Biochemist: The target is an archaeal peptidyl-prolyl cis-trans isomerase C: MGKNKYGKQYKAKGQNLKGSDRKGSPIKGGKMKASHILVEKFTKAQEIYENIKAGDNFEQLAHQHSICPSKKRGGNLGEFGKGDMVAEFWNATTKLKIGEISLPVKSTYGYHIIKRTG

The starting nanobody, numbered sequentially rather than by an antibody scheme, is: QVQLVESGGGLVQPGGSLRLSCAASGRTFSDYSMNWVRQPPGKGLEWVSGINGDGSEITYADSVEGRFTIIRDNDKKMVYLQMTSLKTEDTAVYYCAKGPSSTKFGPGAYEGQGTQVTVSS

Structural biologist: Every structure and binding effect we discuss is computed, not measured.

Biochemist: The first step is N52D in the binder. What happens to binding?

Structural biologist: Predicted binding stays about level. Neither asparagine nor aspartate keeps a contact with the target here, so the added charge presumably has little to act on. The starting design remains the incumbent, our best so far.

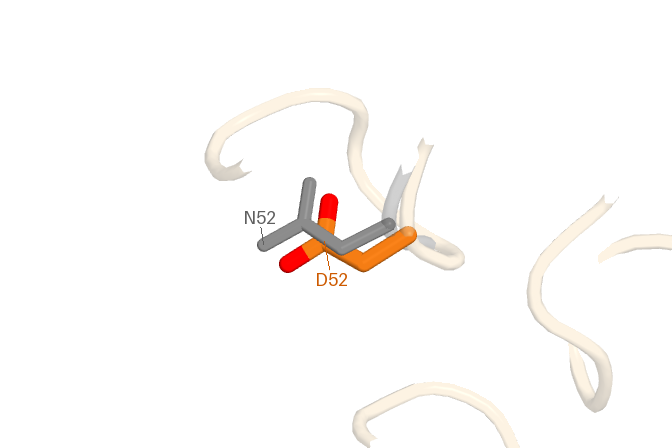
The binder's N52D site, with the old side chain gray and the new one orange; target residues, blue in these close-ups, are too distant to appear here. In every panel, a dashed line is a polar contact in that particular model; the text counts only contacts that most of the models share.

Biochemist: What is the expected effect of D31S, K98R and T103N together?

Structural biologist: They are expected to enhance binding, and all three carry forward. Binder K98 only grazes target G83 and D84, whereas arginine hydrogen-bonds to the G83 backbone and lies against D84 in a salt bridge. Its broad guanidinium group suits such bridging. Binder N103 gains a backbone hydrogen bond to target R73, while position 31 stays out of contact. No single replacement can take the credit.

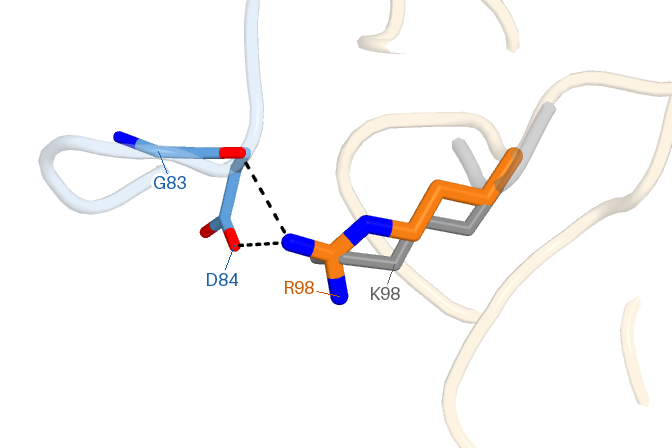
Binder K98R beside target G83 and D84.

Biochemist: With N103S, K104Q and A109G, is binding stronger or weaker?

Structural biologist: Weaker, by prediction, so the incumbent stays. Glutamine removes a positive charge near target R73, but gives up the lysine's packing against target N76, L77 and G78. Binder positions 103 and 109 also lose their backbone hydrogen bonds to target R73 and D84, respectively. These losses may together outweigh any relief of repulsion.

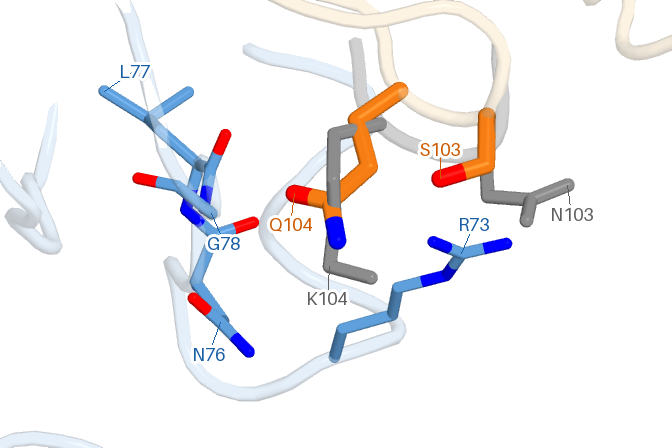
Binder K104Q and N103S with target R73, N76, L77 and G78.

Biochemist: How does the I58T variant compare with the incumbent in affinity?

Structural biologist: Its computed affinity falls short, and it is dropped. Neither isoleucine nor the smaller, more polar threonine has a lasting contact with the target, so the contacts don't explain this.

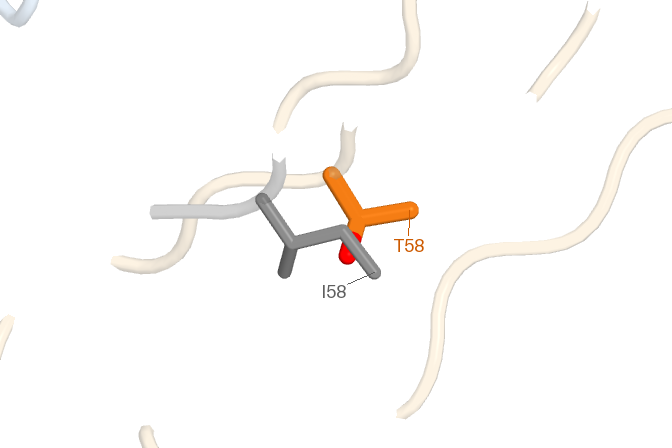
Binder I58T, with no target residue near enough to draw.

Biochemist: Does N103S alone bind less or more avidly?

Structural biologist: Less avidly in the model, so asparagine stays. Serine keeps the backbone hydrogen bond to target R73, but neighbouring binder K104 loses its packing against target N76. The cost may come from a small shift in the binder's loop.

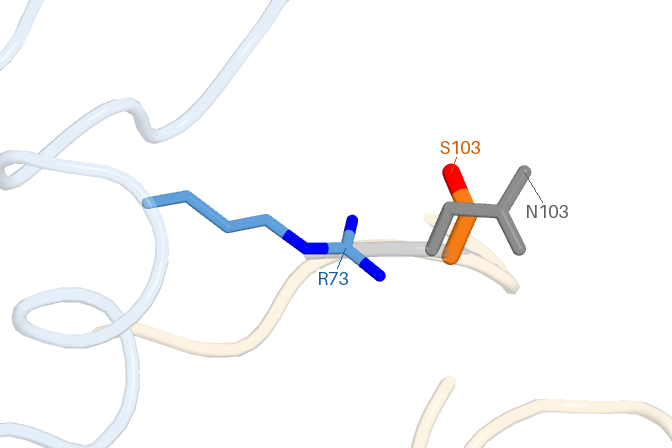
Binder N103S next to target R73.

Biochemist: What happens to binding with P100L?

Structural biologist: Predicted binding decreases sharply, and proline is kept. Both side chains rest against target L77 and M85, but with leucine, binder R98 loses its hydrogen bond to the target's G83 backbone. Proline's ring restricts the backbone, so I infer that it holds a loop shape that hydrophobic contact alone cannot supply.

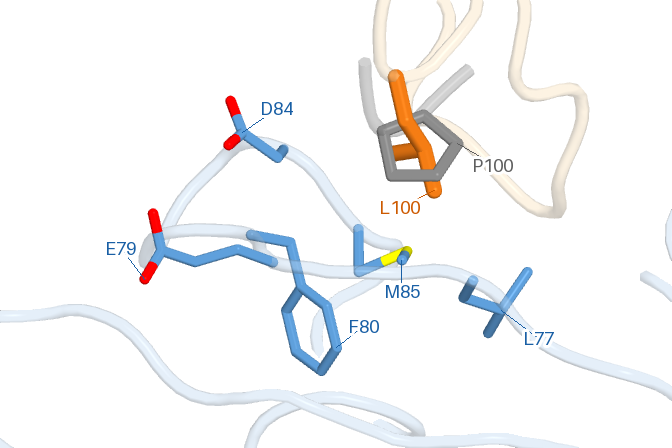
Binder P100L among target L77, E79, F80, D84 and M85.

Biochemist: What should I expect from G108L?

Structural biologist: It is expected to enhance binding, and it joins the incumbent. The backbone hydrogen bond to target Y109 survives, and leucine adds packing against target M85. Covering that nonpolar methionine, which glycine has no side chain to do, plausibly explains the gain.

Other contacts shift too. Binder D62 gains a salt bridge with target K72, binder F105 reaches target S70, and binder P100 trades target M85 for D84. The salt bridge from binder E57 to target R73 goes, as does the bond from binder R98 to target G83.

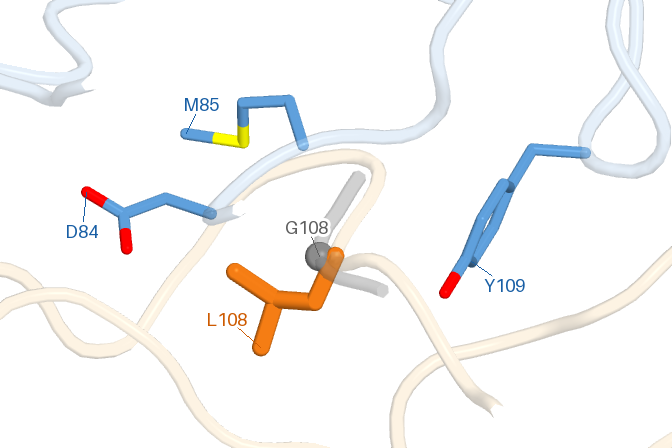
Binder G108L with target D84, M85 and Y109.

Biochemist: Stronger or weaker with R98K, P100D and N103S?

Structural biologist: Weaker, as modelled, and none is kept. Binder P100 lies against target F80 and D84. Aspartate instead forms a salt bridge with target K31, but brings its negative charge close to that of D84. Binder S102 gains a hydrogen bond to the target's E79 backbone, binder Y110 loses one to target T108, and binder K98 and S103 make only glancing contacts. Repulsion and the missing proline may contribute, though this step cannot separate the replacements.

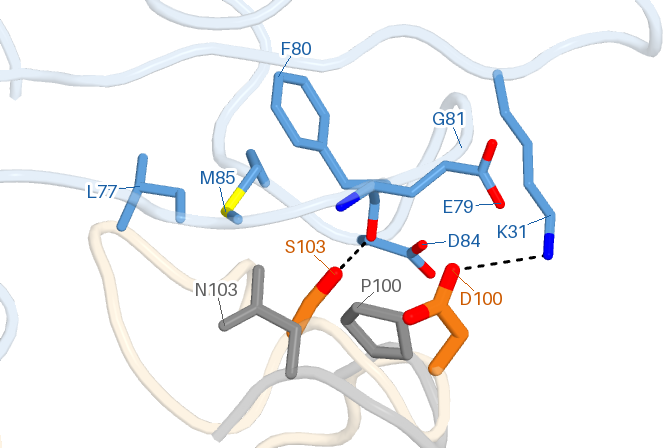
Binder P100D and N103S with target residues including K31, E79, F80 and D84.

Biochemist: How does F105M measure up to the incumbent?

Structural biologist: It matches it closely in predicted affinity, so phenylalanine stays. The ring contacts target P69, S70 and R73, while methionine keeps only P69. That suggests the nonpolar contact with P69 is the useful part, and it need not be aromatic.

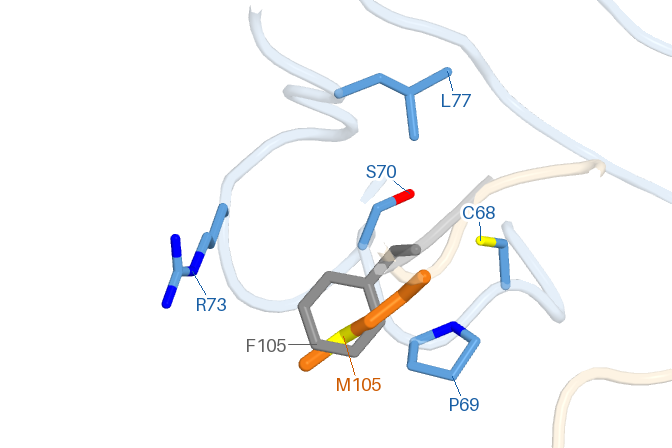
Binder F105M near target C68, P69, S70, R73 and L77.

Biochemist: Does a variant with R98K, G99E and N103D bind less or more avidly?

Structural biologist: Far less avidly, the prediction says, and it is discarded. None of the new residues holds a target contact, so the light touches of binder positions 98 and 99 around target D84 vanish. Binder D62 loses its salt bridge with target K72, and binder F105 leaves target S70 and R73. Added acids may sit poorly near target E79 and D84, or the loop may need its glycine; the causes are entangled.

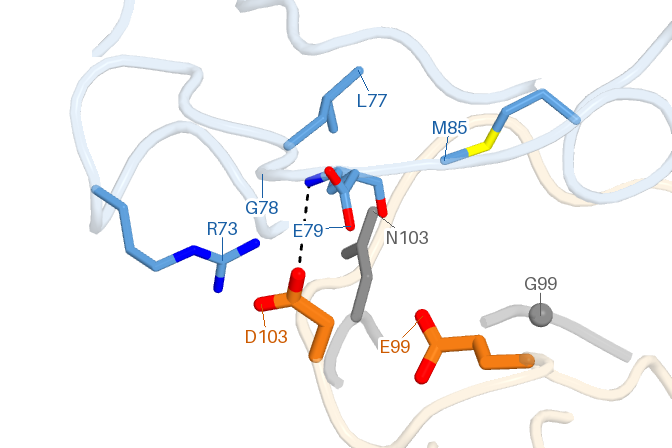
Binder N103D and G99E with target R73, L77, G78, E79 and M85.

Biochemist: What does K104T do to binding?

Structural biologist: Computed binding increases, making this the new incumbent. The lysine has no stable partner by now, and threonine just brushes target L77 and M85, so the benefit looks indirect. Binder N103 regains its backbone hydrogen bond to target R73, and binder P107 settles against target L77. Meanwhile, binder D62 parts from target K72, and binder F105 from target S70 and R73. A short, neutral, branched side chain may seat the loop better.

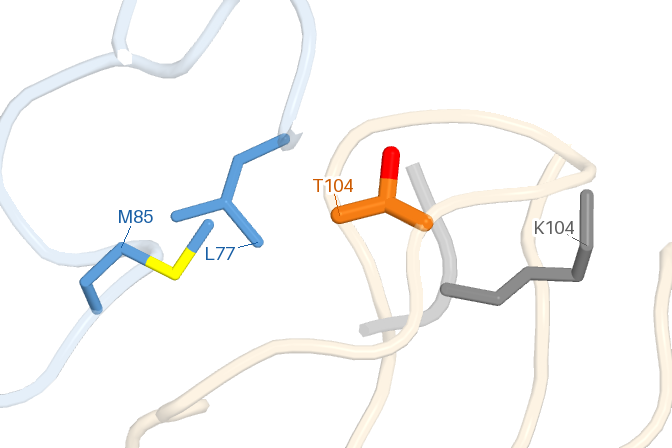
Binder K104T beside target L77 and M85.

Biochemist: What is the expected effect of S31D, N103S and A109L?

Structural biologist: They are expected to diminish binding and are left behind. Binder L109 keeps alanine's backbone bond to target D84 and contact with M85, and adds target G83. Binder S103 bonds to the target's L77 backbone instead of R73, while position 31 remains unengaged. The binder's D62 and F105 recover the contacts they just lost, but its P107 pulls away from target H36 and L77. Seating that proline may matter more, though no replacement can be singled out.

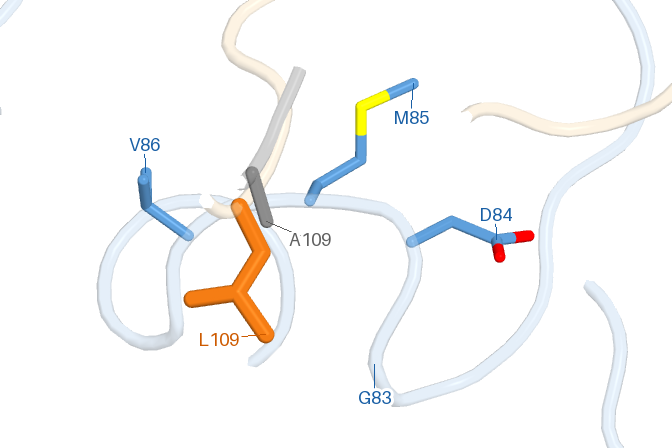
Binder A109L with target G83, D84, M85 and V86.

Biochemist: Is binding stronger or weaker with E57W?

Structural biologist: Neither; it is predicted to be about equal, and glutamate stays. In this incumbent, binder E57 again has its salt bridge with target R73. Tryptophan gives that up and finds no lasting partner, while binder P100 picks up target M85. The bridge seems dispensable, as exposed salt bridges often are.

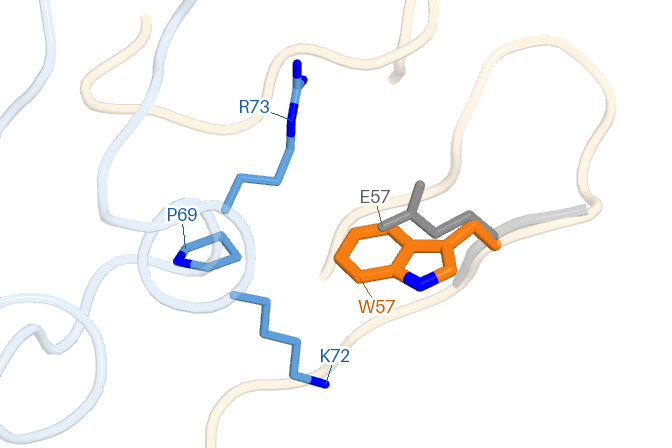
Binder E57W with target P69, K72 and R73.

Biochemist: How does a variant with P100Q, N103E and T104I compare?

Structural biologist: It falls far short of the incumbent in the prediction and is rejected. Beforehand, binder P100 meets target F80 and D84, binder N103 bonds to target R73, and binder T104 skims target L77 and M85. The variant cannot be placed reliably on the target, so I can't say what becomes of those contacts or which replacement is responsible.

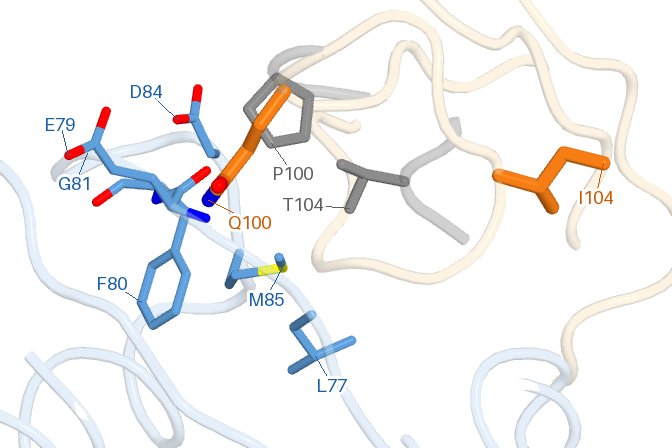
Binder P100Q and T104I, laid onto the incumbent's pose, near target L77, F80, D84 and M85.

Biochemist: With T104Q, F105M and A109G, does it bind less or more avidly?

Structural biologist: Less avidly, as computed, so the incumbent holds. Binder Q104 leans on target L77 and hydrogen-bonds to its backbone, but binder P107 loses its own contact with L77. Binder M105 still meets target P69. Binder G109 keeps the backbone bond to target D84 but, lacking alanine's methyl group, loses target M85. Since F105M alone is about neutral in an earlier design, I suspect the other replacements.

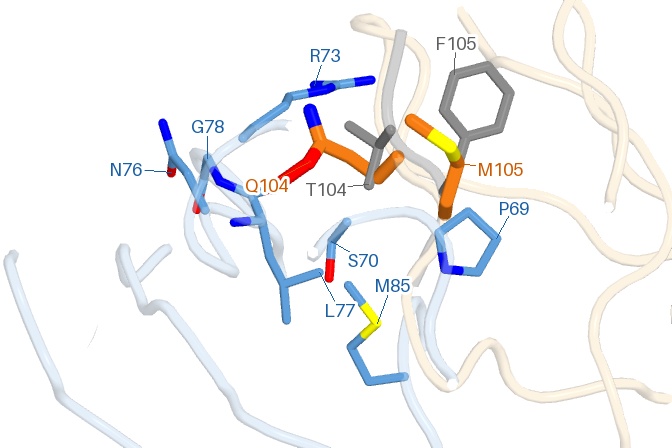
Binder F105M and T104Q with target residues including P69, R73, L77 and M85.

Biochemist: What happens with I58T, R98K and N103T?

Structural biologist: Modelled binding stays about the same, and none carries forward. Binder K98 forms a salt bridge with target D84, where the arginine now has no steady contact. Binder T103 loses the backbone bond to target R73, and binder P100 adds target M85. Gains and losses may cancel, given the earlier cost of I58T alone.

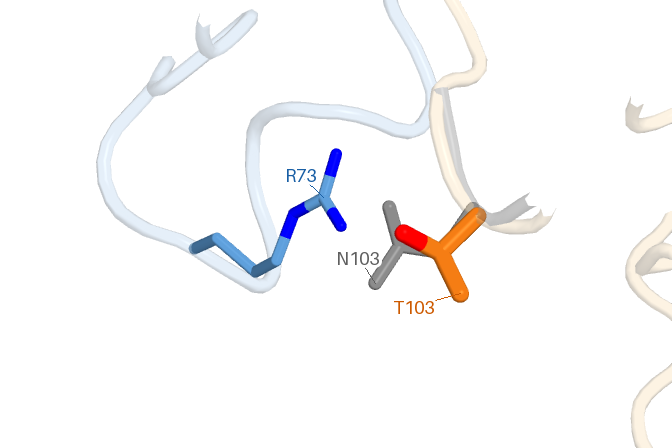
Binder N103T next to target R73.

Biochemist: What effect is expected from P100V?

Structural biologist: It is expected to diminish binding, so proline remains. Valine is similar in size and touches the same target residues, F80 and D84. The contacts offer no explanation, which again points tentatively to proline's hold on the backbone.

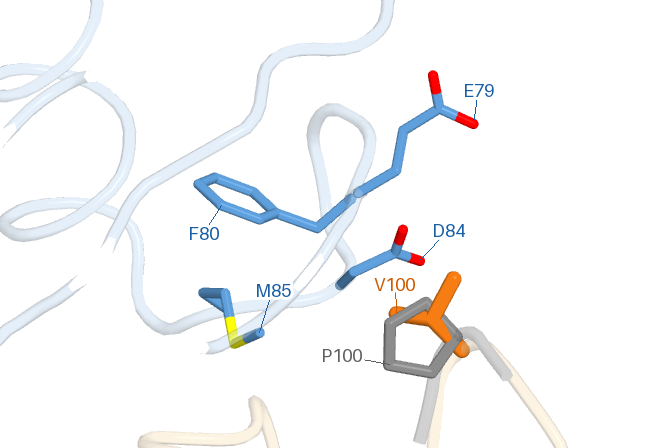
Binder P100V with target E79, F80, D84 and M85.

Biochemist: And P100W, stronger or weaker?

Structural biologist: Much weaker, by prediction, and it is set aside. Tryptophan keeps target F80 and D84, adds L77 and M85, and hydrogen-bonds to the L77 backbone. Yet binder L108 loses its packing against target M85. The bulky ring may disturb that contact while also sacrificing proline's rigidity, so touching more of the target need not help.

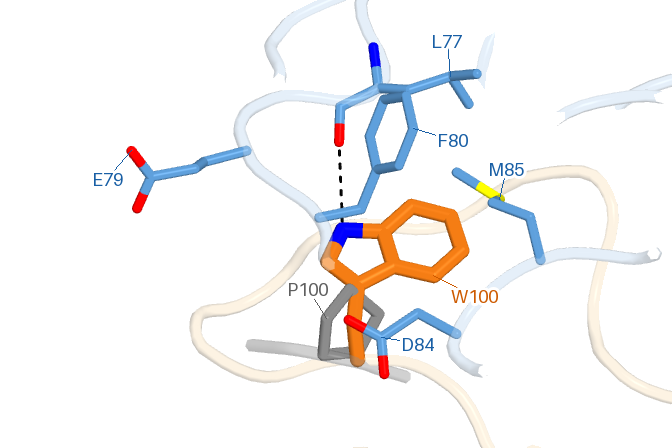
Binder P100W among target L77, E79, F80, D84 and M85.

Biochemist: How does N103Y compare with the incumbent?

Structural biologist: Its predicted affinity is a close match, so asparagine is retained. Tyrosine exchanges the backbone hydrogen bond to target R73 for packing against that residue, and binder P100 gains target M85. Aromatic rings pair well with arginine, so this may be an even trade.

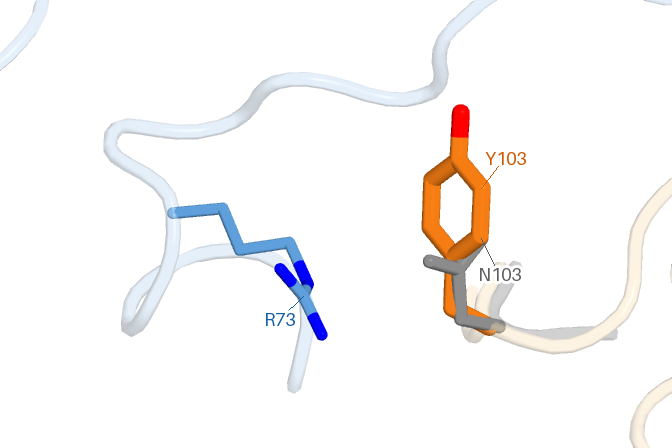
Binder N103Y beside target R73.

Biochemist: Which design comes out best overall?

Structural biologist: The one carrying D31S, K98R, T103N, K104T and G108L. It is predicted to bind far better than the start, with a confidently modelled interface. Its sequence is: QVQLVESGGGLVQPGGSLRLSCAASGRTFSSYSMNWVRQPPGKGLEWVSGINGDGSEITYADSVEGRFTIIRDNDKKMVYLQMTSLKTEDTAVYYCARGPSSNTFGPLAYEGQGTQVTVSS

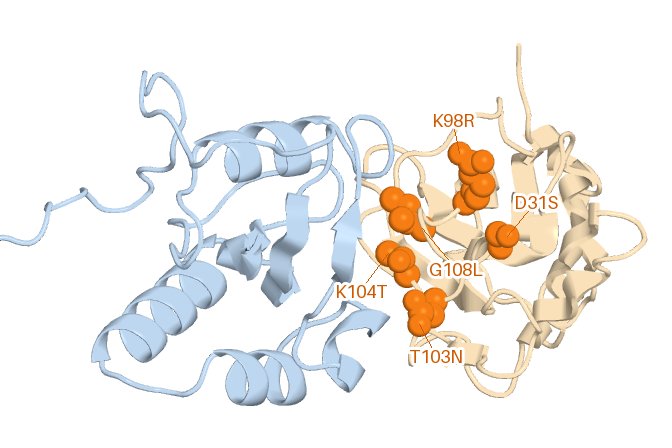
The whole final complex, with the target pale blue, the binder pale orange and the side chains that differ from the start as orange spheres.

Biochemist: So what does this target want from a binder?

Structural biologist: The predictions favor a well-shaped loop presenting nonpolar side chains around target M85. Binder P107, never replaced here, nestles among target H36, L77, M85, F89, Y109 and H112, and bonds backbone to backbone with target V86. Leucine at binder 108 and alanine at 109 cover target M85 while their backbones bond to target Y109 and D84, respectively. Outside the loop, binder L45 holds target T108 and Y109, and binder W47 meets target P69.

They also favor proline at binder 100, against target F80 and D84, threonine over lysine at binder 104, and phenylalanine or methionine at binder 105, against target P69. Binder 103 accepts asparagine or tyrosine beside target R73, though serine fares worse. The salt bridge from binder E57 appears optional, and the separate worth of binder S31 and R98 is unresolved.

Above all, the predictions argue against replacing binder P100, and they also disfavor I58T alone. Acids at binder 99, 100 or 103, and glycine or leucine at 109, appear only in losing combinations, so those warnings are less certain. Extra contacts tend not to pay in these models when they unseat binder P107 or L108.